# Substitutions in an antibody Fv against a Veillonellaceae nucleotidyltransferase

The target is a nucleotidyltransferase from Veillonellaceae, possibly just one domain of it: MKSFELFSQGLKDFSRLKKEDLSNVFVLHGIVHWFMDEFDLGQQVFRDCLEKENSEFAITLTPKELLLDAYERYLFVSESTWLAMLEDRYYPDCCEPVEEKVRRIIRFYVPAFQAMEKEIIK

The starting antibody Fv is: VH: EVQLVQSGAEVKKPGESLKISCKGSGYDFSDYTIGWVRQMPGKGLEWMGLIKLRYDRTEYSPSFQGQVTISADKSITTAYLQWSSLKASDTAMYYCARGLSRRSSAFASWGQGTLVTVSS VL: DIVMTQTPLSSPVTLGQPASISCRSSQSLVNVAGKTHLSWLQQRPGQPPRLLIYEVSNRASGVPDRFSGSGAGTDFTLKISRVEAEDVGVYYCMQHFRGPWTFGGGTKVEIK

Structure prediction before any mutation:
Amino acid sequence: MKSFELFSQGLKDFSRLKKEDLSNVFVLHGIVHWFMDEFDLGQQVFRDCLEKENSEFAITLTPKELLLDAYERYLFVSESTWLAMLEDRYYPDCCEPVEEKVRRIIRFYVPAFQAMEKEIIK
Amino acid sequence: EVQLVQSGAEVKKPGESLKISCKGSGYDFSDYTIGWVRQMPGKGLEWMGLIKLRYDRTEYSPSFQGQVTISADKSITTAYLQWSSLKASDTAMYYCARGLSRRSSAFASWGQGTLVTVSS
Amino acid sequence: DIVMTQTPLSSPVTLGQPASISCRSSQSLVNVAGKTHLSWLQQRPGQPPRLLIYEVSNRASGVPDRFSGSGAGTDFTLKISRVEAEDVGVYYCMQHFRGPWTFGGGTKVEIK
């Protein structure tokens, strides 16, 4: 599955990006940009998986509906974590310090992506 | 305790409309899938479709697409199955059923059924 | 559409003897996370269906342990270790992996 290969490569790319100086504000914005791309790839992975299982249904799902359906079907999906990511992706708090967002990405969102990579069969 | 209570038996003529109901209680109605299943006299079970109440999405079996309408009113925790024009071939028992959990749509809780008889 | 094929159509059984019901799906029911979306239902005469087994082998609440489910991929079995009078009825397998959701044709268990 092409989307899954790209998603997995994104996690490898993050390992390199994380080794950079996290006191550097440009590195922090780079991590935020990486998160947005990786989340979009994760959404595409869910869509591709659900289309294999229910093709008509998955075609018309909104991003939120897609996550709720994935939560129902896949035990590894944390509903609260993925909905929080959706909020950060589409409705970011422009007043939040970038350091706090990066801390949230590293502590909560990266493990969710890693669970997805680990648990999807093939 | 989870309960699904369906509306009473109906005797109708071809061409008439009908809306039957399935009232859920004992759980958070908006969190679960409600499905509709037809059983023609002496026959097996047929999935007609469902509604995912978390986002009001309906899905129909191709055999019933355009034949019925599935809907719900969350304020009274009630799902509906509706025909605009009944046919004699619609004579059957109709069941509503709820998924097992928020993470499983296996039909665990069943209504008592609504017998619909359509005859000239 | 996923076709669910059940055998036998009828299973007359002596009280206290085992019964075995087979269900075959036209394609795998295993999702990308390893869950298998196969259920077994019991319908006693004049009653609505009742969930017996979900996810191949898990007994629903209140279901006696004489009922067991097994299988993988496309081939599934429901077994009743010792049939009792209350077990008379029609048994259905059901898939909820891919829409439209489909049932097997049913197996009538009766006491001979």

Numbering runs sequentially along each chain. Antibody residues are marked heavy or light, and all others belong to the target. Every structure and binding outcome here is a computational prediction, with nothing measured.

The site is largely helical and rich in acidic residues, including E53, E65, D69, E72 and E79. Loops around S55 to L61 and Y74 to V77 add nonpolar side chains and accessible backbone. The heavy chain covers most of these acids, while the light chain sits around E53, R73 and Y74.

Each round is compared with the reference, meaning the best design so far, initially the starting Fv.

## Round 1

Heavy Y55M and heavy R103L together score far below the reference. Heavy Y55 in CDR-H2 normally rests against E65 and L68, while heavy R103 in CDR-H3 hydrogen-bonds to the backbone of Y71, Y74, L75 and V77. A leucine side chain cannot donate those bonds, which is a plausible cause, but the variant has no reliable pose and neither substitution is isolated. Both are dropped.

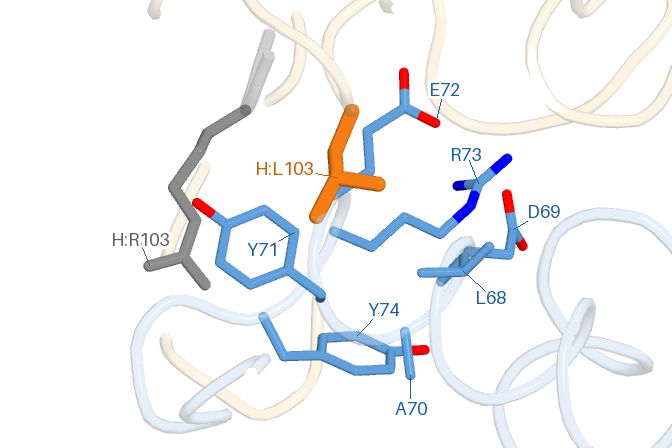
Heavy R103L is overlaid on the reference pose beside target L68 to Y74, with the old side chain gray, the new one orange and the target blue. Throughout, dashed lines are the polar contacts of just the one model drawn; the description keeps to bonds found in a majority of the models.

## Round 2

With light H37F, the modelled interaction gets stronger, and this variant becomes the reference. The CDR-L1 histidine has no consistent target contact, whereas phenylalanine packs against R73. Its larger, nonpolar ring probably makes a better surface for arginine's long side chain. Elsewhere, heavy Y55 gains a hydrogen bond to D69 and light R98 loses one to S55.

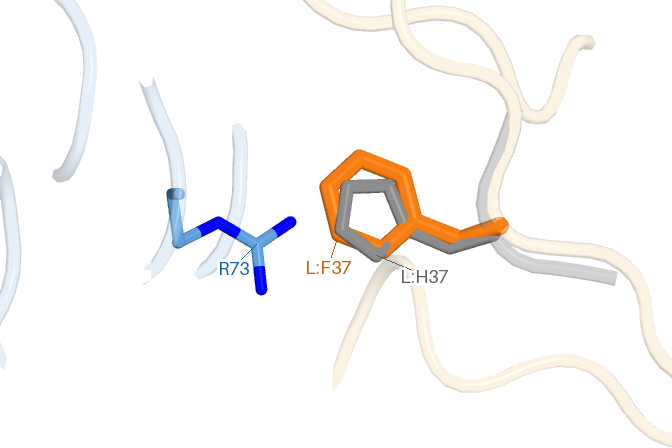
Light H37F is shown beside target R73.

## Round 3

Light R98S and light G99N, neighbours in CDR-L3, score above the reference and are carried forward. Serine gives up the arginine's hydrogen bond to the target K52 backbone and its packing against E53, only grazing E53 and N54. Light N99, however, makes a backbone hydrogen bond to N54, which glycine hardly reaches. That gain may outweigh the loss, though the two effects cannot be separated.

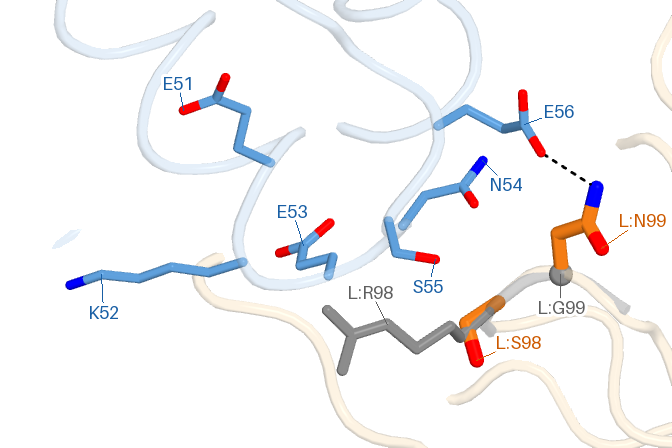
Light R98S and light G99N are shown with target E51 to E56.

## Round 4

Combining heavy R54K, light F37M and light S98M makes the modelled interaction much weaker, so the reference stays. Heavy R54 lies against L68 and forms a salt bridge with E79, light F37 meets R73, and light S98 makes little contact. Lysine keeps the charge but shortens the reach, and methionine at light 37 removes the ring. Either could matter, but the model cannot place this variant with confidence.

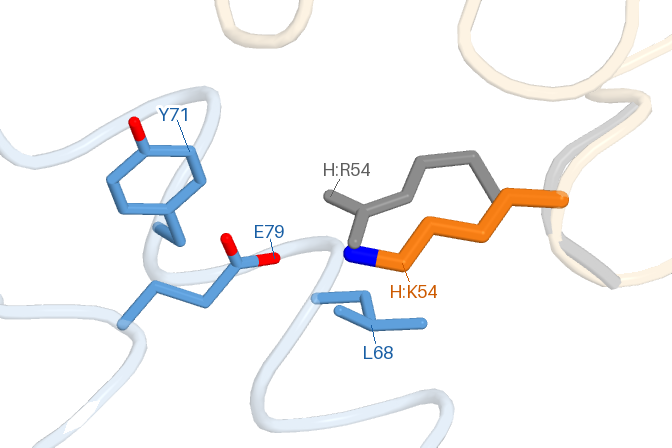
Heavy R54K is overlaid on the reference pose near target L68, Y71 and E79.

## Round 5

Heavy R102I alone scores far below the reference and is discarded. This CDR-H3 arginine pairs with E79 in the starting design, but in the current reference it only brushes Y71 and E72. Those contacts do not explain so large a drop, and the variant gives no dependable pose. Charge near an acidic surface, or the shape of the loop, may be involved.

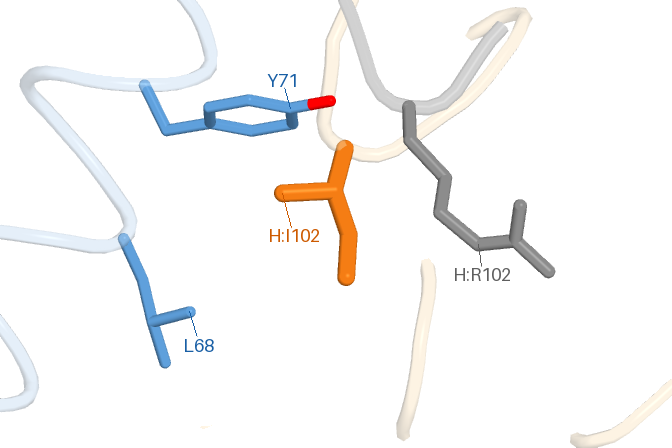
Heavy R102I is shown near target L68 and Y71.

## Round 6

Light A33G, light S98R and light N99Y make the modelled interaction stronger, and all three enter the reference. The restored light R98 hydrogen-bonds to the backbone of target E51, K52 and E53, and lies along E53 and N54. Arginine suits such a spot because the end of a helix exposes carbonyl oxygens.

Light Y99 forms a backbone-to-backbone bond with N54 and adds packing against N54 and S55. In CDR-L1, glycine gives up alanine's packing against Y74 and F76, while light V32 takes over from light N31 in touching E53. The richer CDR-L3 contacts seem the likeliest benefit, but no single substitution can be credited.

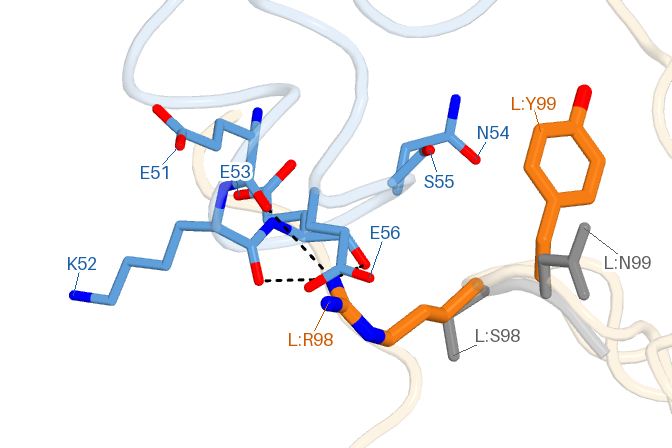
Light S98R and light N99Y are shown with target E51 to E56.

## Round 7

After heavy R57L, the modelled interaction is much weaker, and arginine is kept. In the reference, this CDR-H2 residue hydrogen-bonds to T60 and leans on L61. The leucine variant has no trustworthy pose to inspect, but a shorter, nonpolar side chain presumably lacks the reach and polar tip this position uses.

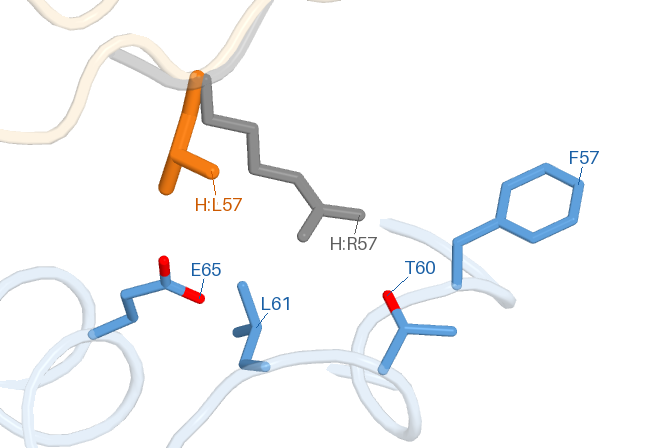
Heavy R57L is overlaid on the reference pose with target F57, T60, L61 and E65.

## Round 8

Heavy R102S with light Y99S scores below the reference and is set aside. Heavy S102 skims Y71 and E72 much as arginine does. Light S99 keeps the backbone bond to N54 but loses tyrosine's packing against N54 and S55. The heavy K52 salt bridge to E72 and the light R98 packing against N54 also go. Losing the ring may explain part of the drop, though the heavy substitution could contribute too.

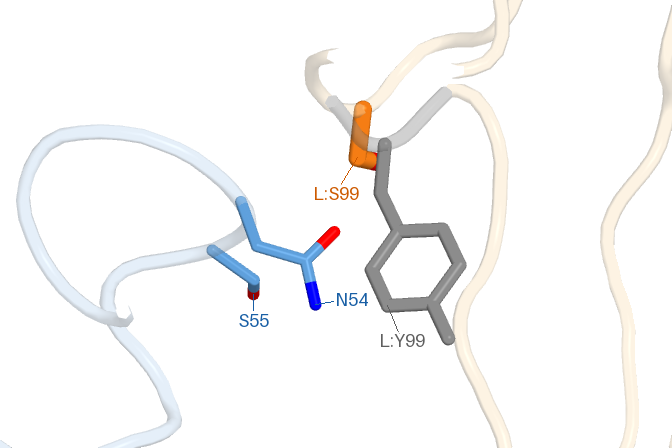
Light Y99S is shown beside target N54 and S55.

## Round 9

A variant carrying heavy R103M, light N31P and light V32Y scores far below the reference and is not kept. With no reliable pose, only the old contacts offer clues. Methionine cannot reproduce the hydrogen bonds of heavy R103, and proline cannot replace the light N31 bond to the R73 backbone. Light V32 nestles among C49, E53, Y74 and I120, where tyrosine may be too large.

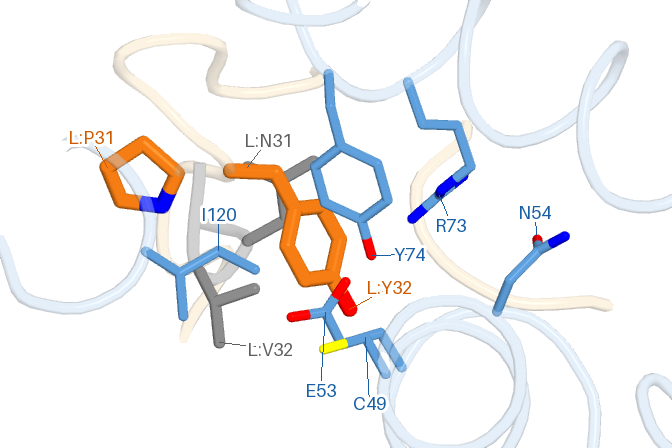
Light V32Y and light N31P are overlaid on the reference pose near target C49, E53, N54, R73, Y74 and I120.

## Round 10

Heavy S104T plus light F97S leaves the modelled interaction much weaker, and the reference holds. At heavy 104, serine and threonine both just graze E72. Light F97 packs against E53 and makes a backbone hydrogen bond to R73, whereas serine scarcely meets either. Light V32 also loses its hold on E53, and light K35 its bond to the E72 backbone. New CDR-H2 packing does not compensate, which suggests the ring helps seat the light chain, although it is not tested alone.

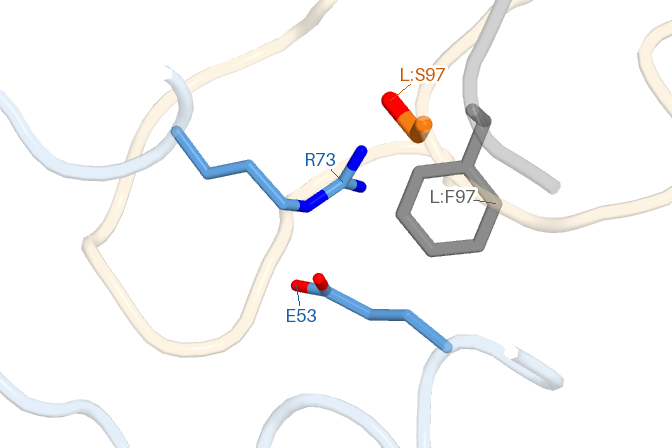
Light F97S is shown with target E53 and R73.

## Round 11

Heavy Y55K and heavy S105Y score far below the reference, so neither is retained. The new contacts look attractive: lysine forms salt bridges with D69 and E72, and heavy Y105 packs against and hydrogen-bonds to E72, which serine only brushes. However, the heavy Y55 packing against E65 and L68 disappears, and heavy R57 leaves T60 and L61 for D69. Extra charge pairs appear to be a poor trade for that arrangement.

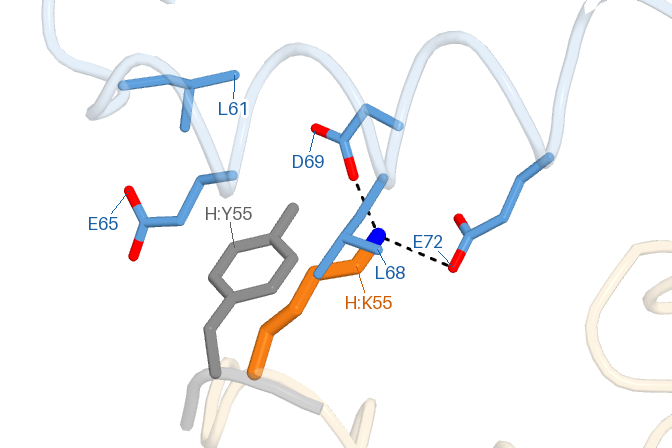
Heavy Y55K is shown among target L61, E65, L68, D69 and E72.

## Round 12

When heavy R103V is paired with heavy S105Y, the modelled interaction gets much weaker, and both are dropped. No pose is predicted with confidence. Valine cannot make the arginine's bonds to the target backbone, and tyrosine adds bulk near E72. Since heavy S105Y also appears in round 11, the blame cannot go to valine alone.

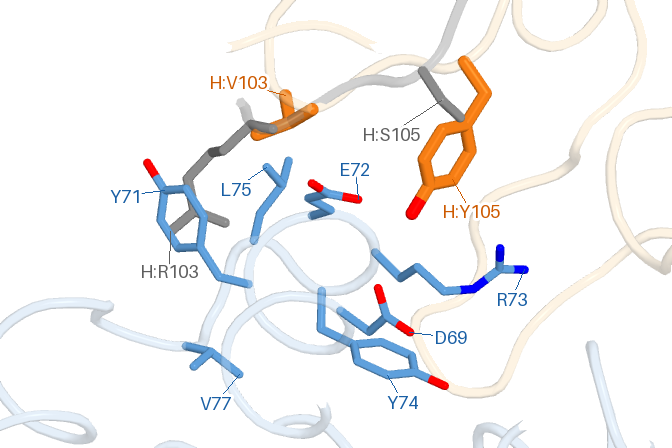
Heavy R103V and heavy S105Y are shown with target D69, Y71 to L75 and V77.

## Round 13

Heavy R57M scores far below the reference, which is unchanged. Methionine is long and flexible, yet it keeps no steady contact with T60, L61 or any other target residue. Hydrogen bonds from heavy Y55 to D69 and from light R98 to E51 are lost as well. Together with the leucine result, this suggests that the position depends on arginine's charged, hydrogen-bonding tip.

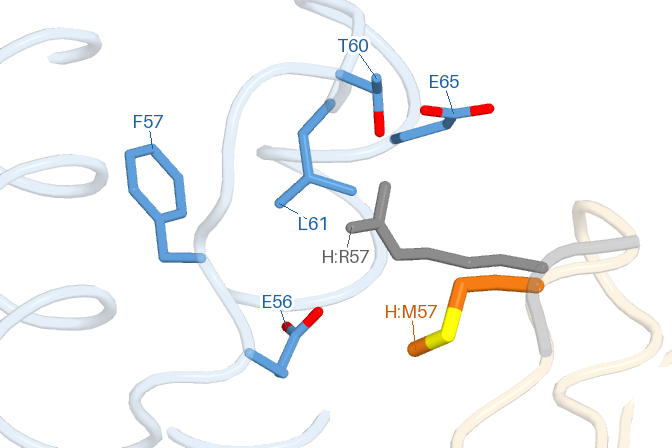
Heavy R57M is shown near target E56, F57, T60, L61 and E65.

## Round 14

With light F37L and light F97Y, the modelled interaction gets weaker, so both phenylalanines stay. Light Y97 preserves the contacts with E53 and R73, but light L37 hardly reaches R73. Light R98 and light Y99 also lose some contacts around N54 and S55. This fits the benefit of phenylalanine in round 2, though the added hydroxyl at light 97 may carry its own cost.

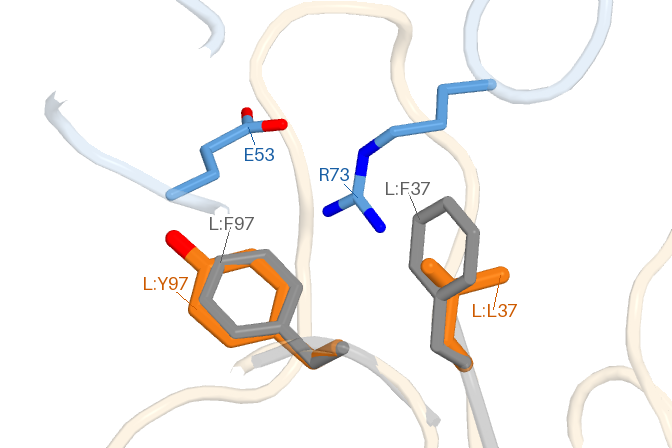
Light F97Y and light F37L are shown beside target E53 and R73.

## Round 15

Light N31R with light Y99V scores far below the reference and is rejected. The new arginine forms a salt bridge with E53, but loses asparagine's bond to the R73 backbone and brings a positive charge close to that target arginine. Valine keeps none of tyrosine's contacts with N54 and S55, and light V32 loses its C49 packing and E53 bond. Repulsion and lost packing may both contribute.

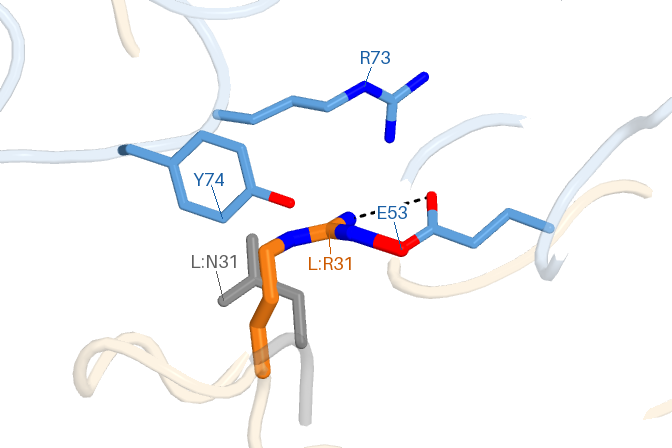
Light N31R is shown with target E53, R73 and Y74.

## The best design

The round 6 variant is the best overall and scores far above the start. Its net substitutions are light A33G, light H37F and light G99Y.

Its sequence is: VH: EVQLVQSGAEVKKPGESLKISCKGSGYDFSDYTIGWVRQMPGKGLEWMGLIKLRYDRTEYSPSFQGQVTISADKSITTAYLQWSSLKASDTAMYYCARGLSRRSSAFASWGQGTLVTVSS VL: DIVMTQTPLSSPVTLGQPASISCRSSQSLVNVGGKTFLSWLQQRPGQPPRLLIYEVSNRASGVPDRFSGSGAGTDFTLKISRVEAEDVGVYYCMQHFRYPWTFGGGTKVEIK

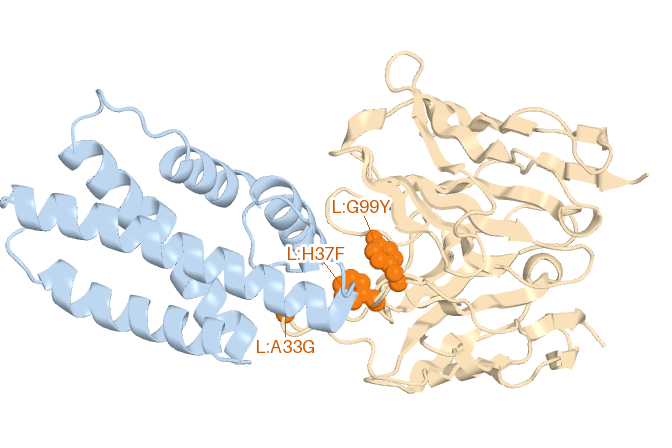
The whole final complex is shown with the target pale blue, the antibody pale orange and the side chains that differ from the start as orange spheres.

## What this target wants from a binder

The predictions favor arginines with specific hydrogen-bond partners: heavy R57 at T60, heavy R103 at the backbone around Y71 to V77, and light R98 at the backbone of E51 to E53. Of these, only heavy R57 is tested alone, and light 98 accepts serine in one improved variant. Heavy K52 and heavy R54 supply salt bridges to the acidic surface, and heavy R102 appears worth keeping despite its sparse contacts.

They also favor aromatic packing, most clearly from light F37 against R73, and with less direct support from light F97 at E53, light Y99 at N54 and S55, and heavy Y55 at E65 and L68. Near Y74, a neutral polar residue at light 31 and a compact nonpolar one at light 32 seem to fit.

The modelled results argue against replacing the heavy-chain arginines at the interface with nonpolar residues, removing those aromatic rings, or adding positive charge simply because the site is acidic. Variants that gain salt bridges while losing established packing and hydrogen bonds score far below the reference.